Mutations in an antibody Fv against a winged helix-turn-helix transcriptional regulator

The target was a winged helix-turn-helix transcriptional regulator from a Candidatus Saccharibacteria bacterium.

Target sequence: MIKTNNVEILKALADETRLRLLSKIVDSKRPTLTCEIIDSCASFLELSQPTISHHINKLVLAGILNEHKQSKQKAYTLNFMLLESIGIDIAKLSNQ

Starting Fv, with heavy chain (HC) and light chain (LC) each numbered sequentially: VH: EVQLVESGGGLVQPGGSLRLSCAASGFILSDYYTHWVRQAPGKGLEWVGLIHPRLGVIIYDPKFQDRATISADNSKNTAYLQMNSLRAEDTAVYYCARQDQIKIDYWGQGTLVTVSS VL: DIQMTQSPSSLSASVGDRVTITCRASRDIRKYVNWYQQKPGKAPKVLIYYADILEEGVPSRFSGSGSGTDYTLTISSLQPEDFATYYCLQNYRAPLTFGQGTKVEIK

A model of the two together, with the target as the first chain:
């Protein structure tokens, strides 16, 4: 039987935009700032800043991203522990 | 003020069971990971498992999975660790600790469980 | 499971000394390392998280570094209140695992 949290994680991952956002974060050597996500995604996704922030928030609410305050900005890291616990290799899934 | 208070420790016979409580104040327990960590006298820290009530996540160290149950009662803002089939090597101080994002930041004072004939 | 091998297991140093404690993970843990200080009879206290980010309120003589499998906690100038046992913790994958601990004694 699939647990409820597994469904919510899969729903949050089942979006091309969110997978592309995750690919930027998965290879970072440090917490990724909101501004870096927007810069890396704006030109080829053609998305507004509020739209990108909405997608980030969906990933945070599902537990996929950890949100940090770093000076005046928010920064993000992946929750590998959660994803691996349900059998998801996020680096593979988000690789282009 | 963020605070965690463990209770329910004490003397237990081998083969017995115990339920430990982790009462939280100053935050909503169901919005955070709560970890259970134990420390045998004079020994290092050992992770038992975690719960995140809102996300519906419970994960155990496999060596406890057959005899430990972690749960929460959101109306009491409290997490629980049930341990069964206790042995002498389960003698330890048991801590609960809150995880805020990527760090485990607040710990309770611990509750001592002694397993002895 | 990811094993964390911490060294040394104990050390003695003088006030003012630079102290270095290392943890080696059995696989790449992508900087998902936290460092804890524990004084006798007390719960652990977080010093460093995500390998190198100093927790608010922790003195700046504490620092963390490392990547991949190798991580270091440094105390740049040891103080008498730094007598404690130090642990690394990986939180990259469950089960979460601690290093064996390093007991720091002041000469």
């Amino acid at each position: 039987m699939i647990k409820t949290n597994n469904v919510e994680i899969l729903k949050a991952l089942a979006d091309e935009t969110r997978l592309r956002l995750l690919s930027k974060i998965v290879d970072s050597k440090r917490p990724t700032l909101t501004c870096e996500i927007i810069d890396s995604c704006a030109s080829f996704l053609e998305l507004s800043q509020p739209t990108i922030s909405h997608h980030i928030n969906k990933l945070v609410l599902a537990g996929i991203l950890n949100e940090h305050k770093q000076s005046k900005q928010k920064a993000y890291t992946l929750n590998f522990m959660l994803l691996e616990s349900i059998g998801i290799d996020i680096a593979k899934l988000s690789n282009q | 003020e963020v605070q965690l208070v463990e209770s329910g420790g004490g003397l237990v016979q081998p083969g017995g069971s115990l339920r430990l409580s982790c009462a939280a104040s100053g935050f909503i327990l169901s919005d955070y990971y709560t970890h259970w960590v134990r420390q045998a006298p004079g020994k290092g820290l050992e992770w038992v498992g975690l719960i995140h009530p809102r996300l519906g996540v419970i994960i155990y160290d496999p060596k406890f999975q057959d005899r430990a149950t972690i749960s929460a009662d959101n109306s009491k803002n409290t997490a629980y660790l049930q341990m069964n089939s206790l042995r002498a090597e389960d003698t330890a101080v048991y801590y609960c600790a809150r995880q805020d994002q990527i760090k485990i930041d607040y710990w309770g004072q611990g509750t001592l469980v002694t397993v002895s004939s | 499971d990811i094993q964390m091998t911490q060294s040394p297991s104990s050390l003695s140093a003088s006030v003012g000394d630079r102290v270095t404690i290392t943890c080696r993970a059995s696989r790449d843990i992508r900087k998902y390392v936290n460092w804890y200080q524990q004084k006798p009879g007390k719960a652990p206290k977080v010093l460093i998280y995500y390998a190198d980010i100093l927790e608010e309120g922790v003195p700046s003589r504490f620092s963390g570094s490392g990547s991949g499998t190798d991580y270091t906690l440094t105390i740049s100038s040891l103080q008498p209140e730094d007598f404690a046992t130090y642990y690394c913790l990986q939180n990259y994958r469950a089960p979460l695992t601690f290093g064996q601990g390093t007991k720091v004694e002041i000469k």

Every structure, and every rise, fall or lack of change in affinity, is a computational estimate rather than a measurement.

Mutant 1. HC Leu55→Ser replaced a CDR-H2 residue that lay against target Gly63. Predicted affinity fell. The serine only grazed target Thr4 and Asn5, while HC Arg54 lost its hydrogen bond to the target Leu61 backbone and HC Tyr33 left target Met81. Glycine leaves backbone exposed for a hydrophobic partner to cover, and serine was probably too small and polar for that role.

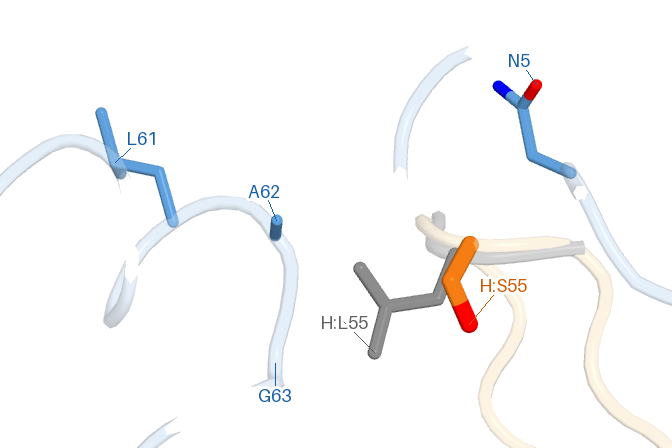
HC Leu55→Ser near target Asn5, Leu61, Ala62 and Gly63, with the old side chain gray, the new one orange and target residues blue. In every panel, a dashed line is a polar contact in that particular model; a bond that most other predictions lack is treated as absent in the text.

Mutant 2. LC Arg30→Asn altered a CDR-L1 residue that hydrogen-bonded to the backbone of target Val26 and rested on target Phe80. Predicted affinity was essentially unchanged, and the starting design remained the current lead. The asparagine just reached target Lys29, whose backbone lost its bond to LC Lys31. The arginine's contacts therefore seemed dispensable in this setting.

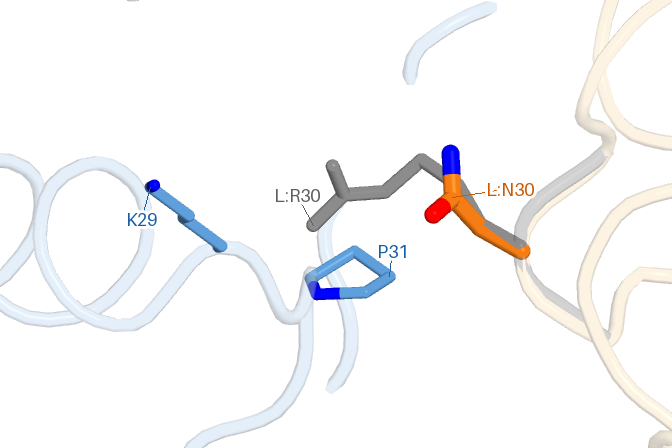
LC Arg30→Asn near target Lys29 and Pro31, with the old binder overlaid on the new pose.

Mutant 3. HC Ile102→Val + HC Lys103→Gly changed adjacent CDR-H3 residues. The isoleucine packed against target His68, and the lysine had no lasting target contact. Predicted affinity fell. Valine still met His68 and glycine made no steady contact, so the contacts offered little explanation. Less hydrophobic bulk or a floppier loop could have been responsible.

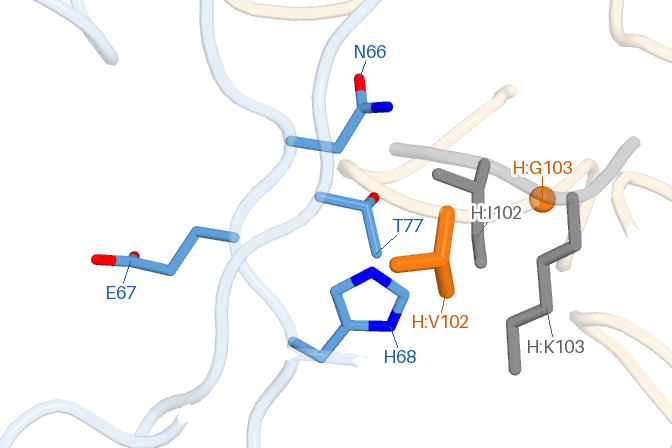
HC Ile102→Val + HC Lys103→Gly with target Asn66, Glu67, His68 and Thr77.

Mutant 4. LC Lys31→Leu + LC Glu55→Asp combined a CDR-L1 position that hydrogen-bonded to the target Lys29 backbone with a CDR-L2 position that had no steady target contact. Predicted affinity rose, and the pair became part of the current lead. Leucine leaned on Lys29, aspartate stayed off the target, and HC Gln101 gained a hydrogen bond to target His68. Removing a positive charge beside target Lys29 and Arg30 may have helped, though neither mutation was tested alone.

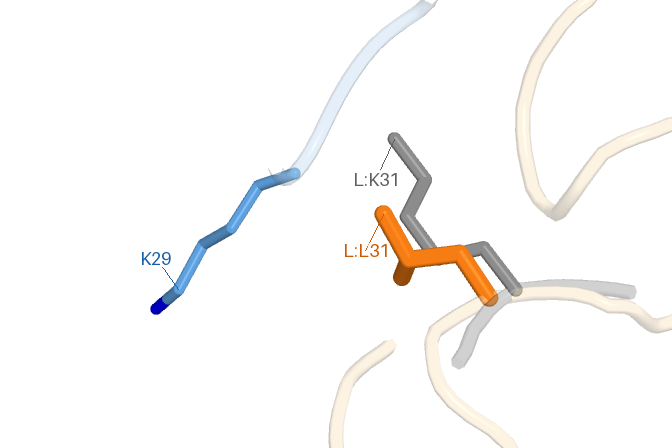
LC Lys31→Leu beside target Lys29.

Mutant 5. LC Tyr92→Phe removed the hydroxyl from a CDR-L3 residue that packed against target Phe80 and shared a backbone-to-backbone hydrogen bond with target Met81. Predicted affinity held about level, and the tyrosine was kept. Phenylalanine preserved the Phe80 contact, although the backbone bond and the bond from HC Gln101 to target His68 disappeared. The ring appeared to matter more than its hydroxyl.

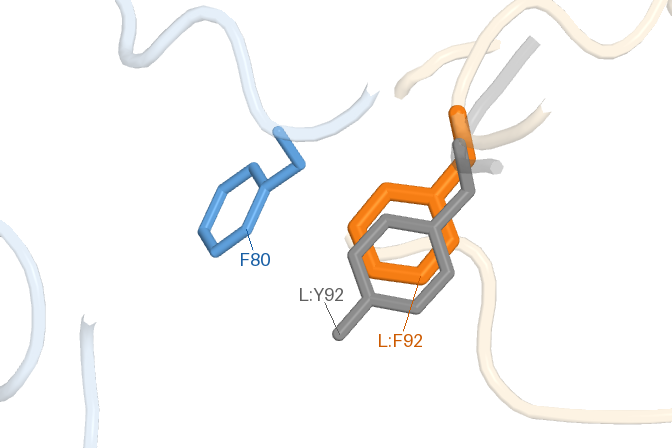
LC Tyr92→Phe beside target Phe80.

Mutant 6. HC Leu55→Asn + LC Tyr92→Leu replaced both the residue covering target Gly63 and the one engaging target Phe80 and Met81. Predicted affinity fell sharply. Asparagine merely brushed target Lys3, Gly63, Asn66 and Asn79, and leucine had only glancing contact with target Phe80 and Glu84. Loosening separate packing sites at once probably explained the size of the loss, but their shares could not be separated.

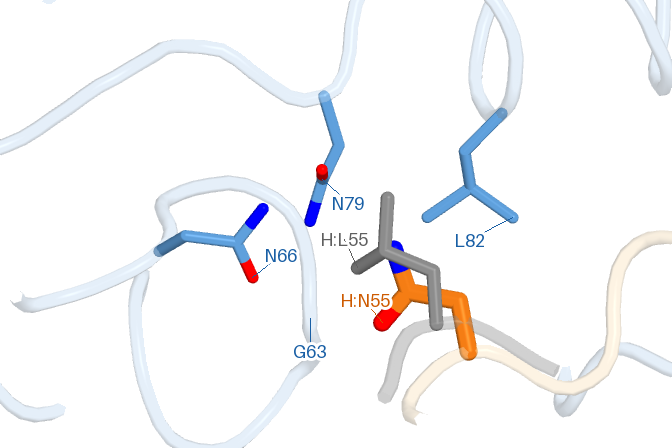
HC Leu55→Asn among target Gly63, Asn66, Asn79 and Leu82, with the old binder overlaid on the new pose.

Mutant 7. LC Arg30→Tyr put a ring in place of the arginine that reached the target Val26 backbone and Phe80. The result was a fall in predicted affinity. Tyrosine scarcely met target Pro31, and other contacts vanished, including LC Leu31 with target Lys29 and HC Val57 with target Leu82. Since asparagine had been tolerated here, a bulky ring disturbing the fit was a likelier cause than the loss of arginine itself.

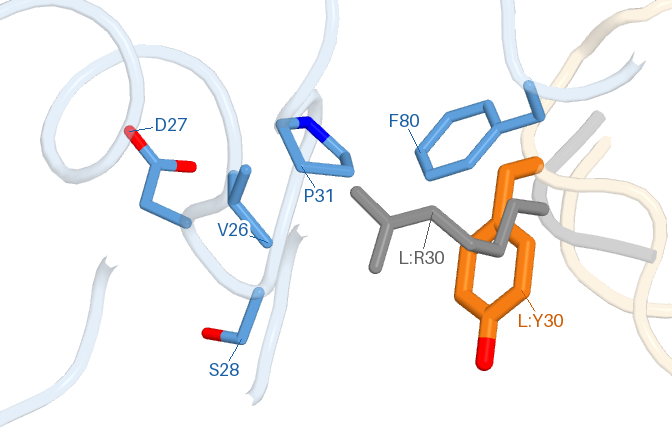
LC Arg30→Tyr with target Val26, Asp27, Ser28, Pro31 and Phe80.

Mutant 8. LC Tyr32→Phe changed a CDR-L1 residue that hydrogen-bonded to the backbone of target Leu78 and lay against target Phe80. Predicted affinity rose, making this mutant the current lead. The Leu78 bond was gone, but the ring now packed against target Pro31 and Thr77 as well as Phe80. LC Tyr50 gained a hydrogen bond to target Thr32, and LC Leu31 shifted from target Lys29 to Arg30. Without a hydroxyl to satisfy, the ring could apparently settle better into this largely nonpolar patch.

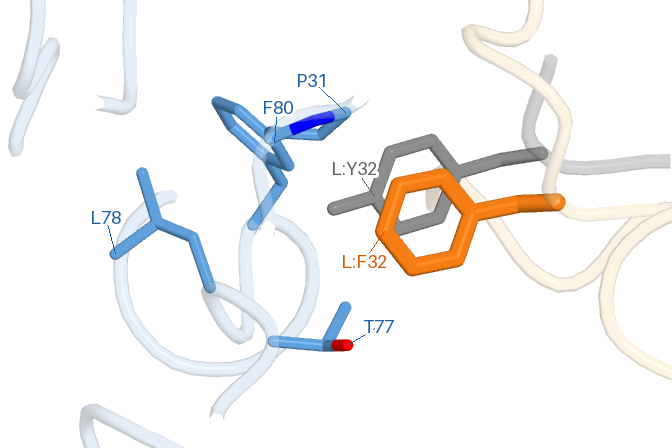
LC Tyr32→Phe with target Pro31, Thr77, Leu78 and Phe80.

Mutant 9. HC Gln99→Leu + HC Gln101→Arg both lay in CDR-H3. Gln99 had no steady target contact, whereas Gln101 hydrogen-bonded to the target Glu67 backbone and packed against Glu67 and His68. A large fall in predicted affinity followed. Leucine made no lasting contact either. Arginine kept the backbone bond and traded His68 for target Asn66, but formed no salt bridge with Glu67. Across the interface, LC Phe32 lost target Pro31. Either mutation might have distorted CDR-H3 and shifted the neighboring light chain.

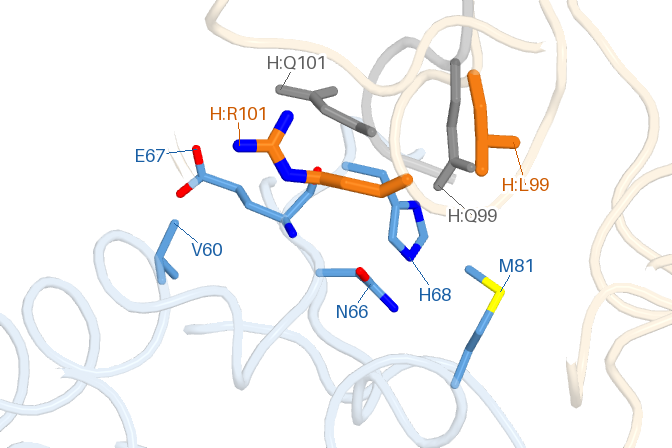
HC Gln99→Leu + HC Gln101→Arg with target Val60, Asn66, Glu67, His68 and Met81.

Mutant 10. HC Ile102→Lys placed a charge where isoleucine, in the current lead, packed against target Asn66, His68 and Thr77. Predicted affinity fell steeply. Of these partners lysine retained only Thr77, while LC Phe32 lost its own contact with that residue and LC Tyr50 lost its bond to target Thr32. This face of the target's strands seemed to need a compact hydrophobic side chain, and partly burying a charge there was probably costly.

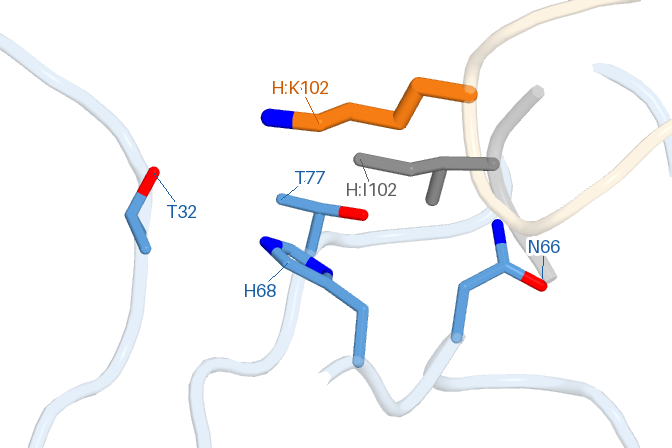
HC Ile102→Lys with target Thr32, Asn66, His68 and Thr77.

Mutant 11. LC Ile53→Phe enlarged a CDR-L2 residue that only skimmed target Gln70. Predicted affinity fell. The ring did pack against target Pro31 and Gln70, but HC Gln101 came away from target His68, HC Ile102 left target Thr77, and LC Arg30 lost a bond to the target Ser28 backbone. Extra bulk at the rim may have pried CDR-H3 away from more valuable contacts.

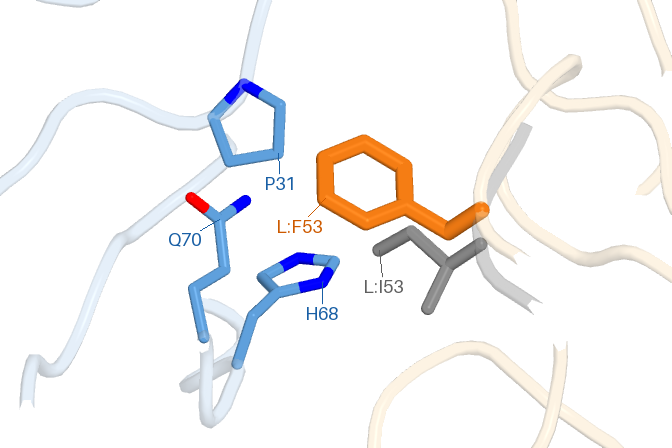
LC Ile53→Phe with target Pro31, His68 and Gln70.

Mutant 12. HC Arg54→Asn + LC Phe32→Tyr shortened a CDR-H2 residue that hydrogen-bonded to the target Leu61 backbone and restored the hydroxyl to the ring lying against target Pro31, Thr77 and Phe80. Predicted affinity fell with this pair. Asparagine had no steady target contact. Tyrosine regained its bond to the target Leu78 backbone but gave up Pro31 and Thr77, and LC Tyr50 lost its bond to target Thr32. Undoing mutant 8 could have sufficed, so the value of HC Arg54 remained uncertain.

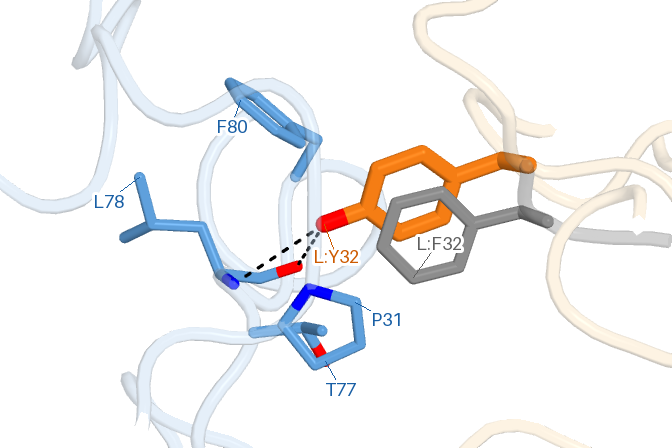
LC Phe32→Tyr with target Pro31, Thr77, Leu78 and Phe80.

Mutant 13. HC Leu55→Ser was tested again in the current lead, where the leucine packed against target Ala62 and Gly63 and its backbone hydrogen-bonded to target Asn5. Predicted affinity fell by a wide margin. Serine kept only a faint contact with Asn5, HC Arg54 again lost the target Leu61 backbone, and HC Ile102 lost target Thr77. The leucine probably anchored this edge of the interface, with more at stake now that it was more fully engaged.

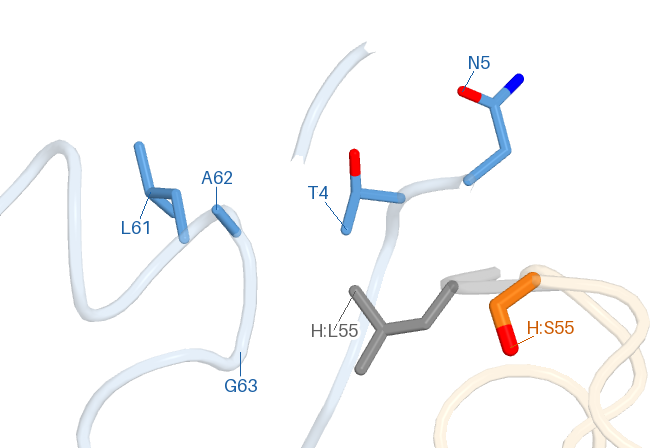
HC Leu55→Ser with target Thr4, Asn5, Leu61, Ala62 and Gly63.

Mutant 14. HC Ile102→Leu exchanged the residue against target Asn66, His68 and Thr77 for its isomer. Predicted affinity rose, and the leucine was carried into the current lead. It kept the same partners, and LC Tyr50 now also packed against His68. Moving the branch point outward while preserving size and hydrophobicity likely gave a closer fit around the histidine.

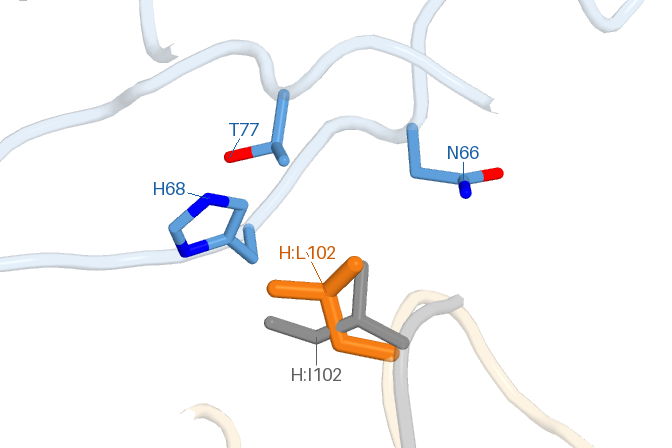
HC Ile102→Leu with target Asn66, His68 and Thr77.

Mutant 15. HC Gly56→Ser + LC Arg93→Gly changed a CDR-H2 glycine that lightly touched target Lys3 and Asn5, and a CDR-L3 arginine that packed against and formed a salt bridge with target Glu84. Predicted affinity fell. Serine remained marginal, and the new glycine only grazed target Met81. HC Val57 and Ile58 picked up contacts, but HC Leu55 lost its bond to target Asn5, HC Ile59 left target Ser85, and HC Leu102 left target Asn66. The missing salt bridge and a rearranged CDR-H2 were both plausible causes.

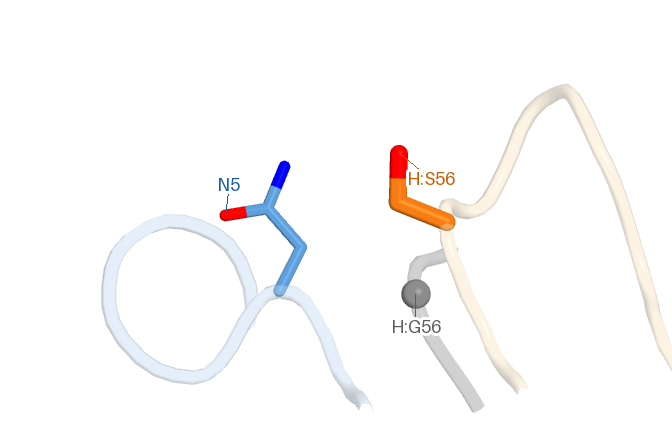
HC Gly56→Ser beside target Asn5.

Mutant 16. LC Leu31→Gly removed a side chain that rested on target Arg30. Predicted affinity rose, and this mutant became the current lead. Glycine made no steady contact, but LC Tyr50 gained a backbone-mediated hydrogen bond with target Arg30, LC Arg30 packed against target Pro31, and LC Leu96 reached target Met81. These gains came as LC Tyr92 lost its backbone bond to Met81 and LC Arg93 its packing against target Glu84. The freed space or added flexibility probably let the light chain sit closer to the target loop.

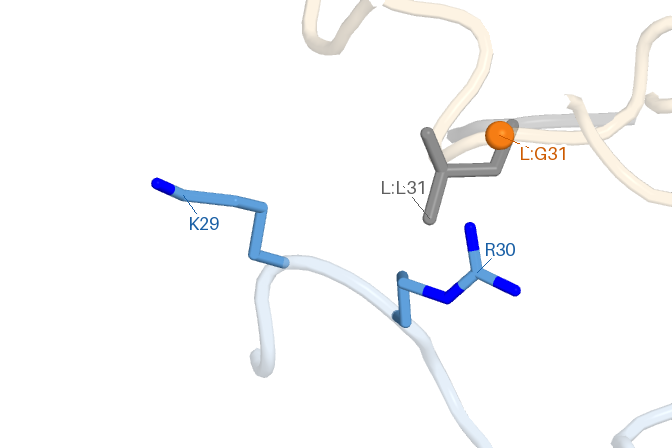
LC Leu31→Gly with target Lys29 and Arg30.

Mutant 17. HC Val57→Asn + LC Arg30→Phe replaced a CDR-H2 valine that brushed target Asn5, Leu82 and Ser85, and the arginine that now hydrogen-bonded to the backbones of target Val26 and Ser28 and lay against Pro31. Predicted affinity fell. Asparagine packed against Leu82 and hydrogen-bonded to Ser85, while phenylalanine kept Pro31 but could not supply the arginine's bonds. LC Arg93 also left target Phe80. A poorly suited ring at LC position 30 would agree with mutant 7, although the asparagine may have contributed.

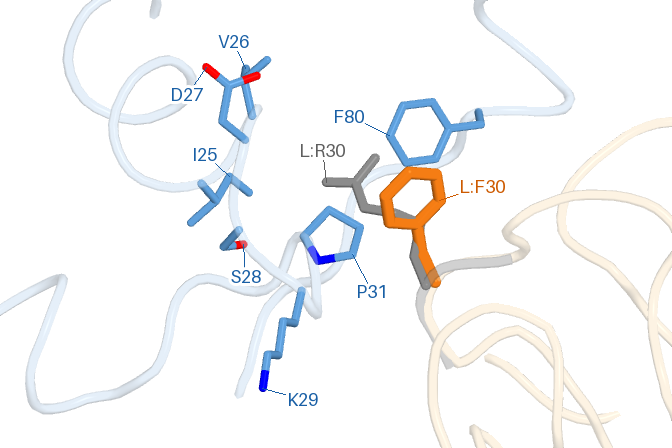
LC Arg30→Phe with target Val26, Ser28, Lys29, Pro31 and Phe80.

Mutant 16 was the best design overall, with a confidently modelled interface and a predicted affinity far above that of the start. It differed from the starting Fv by HC Ile102→Leu + LC Lys31→Gly + LC Tyr32→Phe + LC Glu55→Asp, the last of which was never tested alone.

Final sequence: VH: EVQLVESGGGLVQPGGSLRLSCAASGFILSDYYTHWVRQAPGKGLEWVGLIHPRLGVIIYDPKFQDRATISADNSKNTAYLQMNSLRAEDTAVYYCARQDQLKIDYWGQGTLVTVSS VL: DIQMTQSPSSLSASVGDRVTITCRASRDIRGFVNWYQQKPGKAPKVLIYYADILDEGVPSRFSGSGSGTDYTLTISSLQPEDFATYYCLQNYRAPLTFGQGTKVEIK

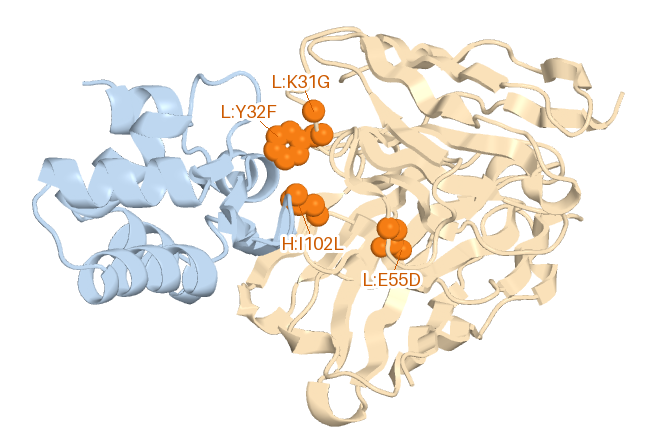
The whole final complex, with the target pale blue, the binder pale orange and side chains that differ from the start as orange spheres.

Against this target, the predictions favored well-fitted hydrophobic side chains at the main packing sites: leucine at HC 55 over target Gly63, leucine at HC 102 against target Asn66, His68 and Thr77, and phenylalanine at LC 32 among target Pro31, Thr77 and Phe80. Either tyrosine or phenylalanine served at LC 92 against Phe80. At LC 31, glycine was preferred, apparently leaving room for the target loop around Lys29 and Arg30.

Polar contacts surrounded this core in the final model, though most were not tested individually. LC Arg30 bonded to the backbone of target Val26 and Ser28, LC Tyr50 to target Arg30 and Thr32, and HC Tyr33 to target Asn79. Salt bridges joined LC Asp52 to target Arg30 and LC Arg93 to target Glu84.

The predictions disfavored a small polar residue at HC 55, lysine at HC 102, a hydroxyl on the LC 32 ring, and aromatic bulk at LC 30 or LC 53. Changing HC Gln99 and Gln101 together was also costly. Overall, they favored changes that let neighboring residues seat better, even at the price of a hydrogen bond or a side chain, over new contacts that displaced existing packing.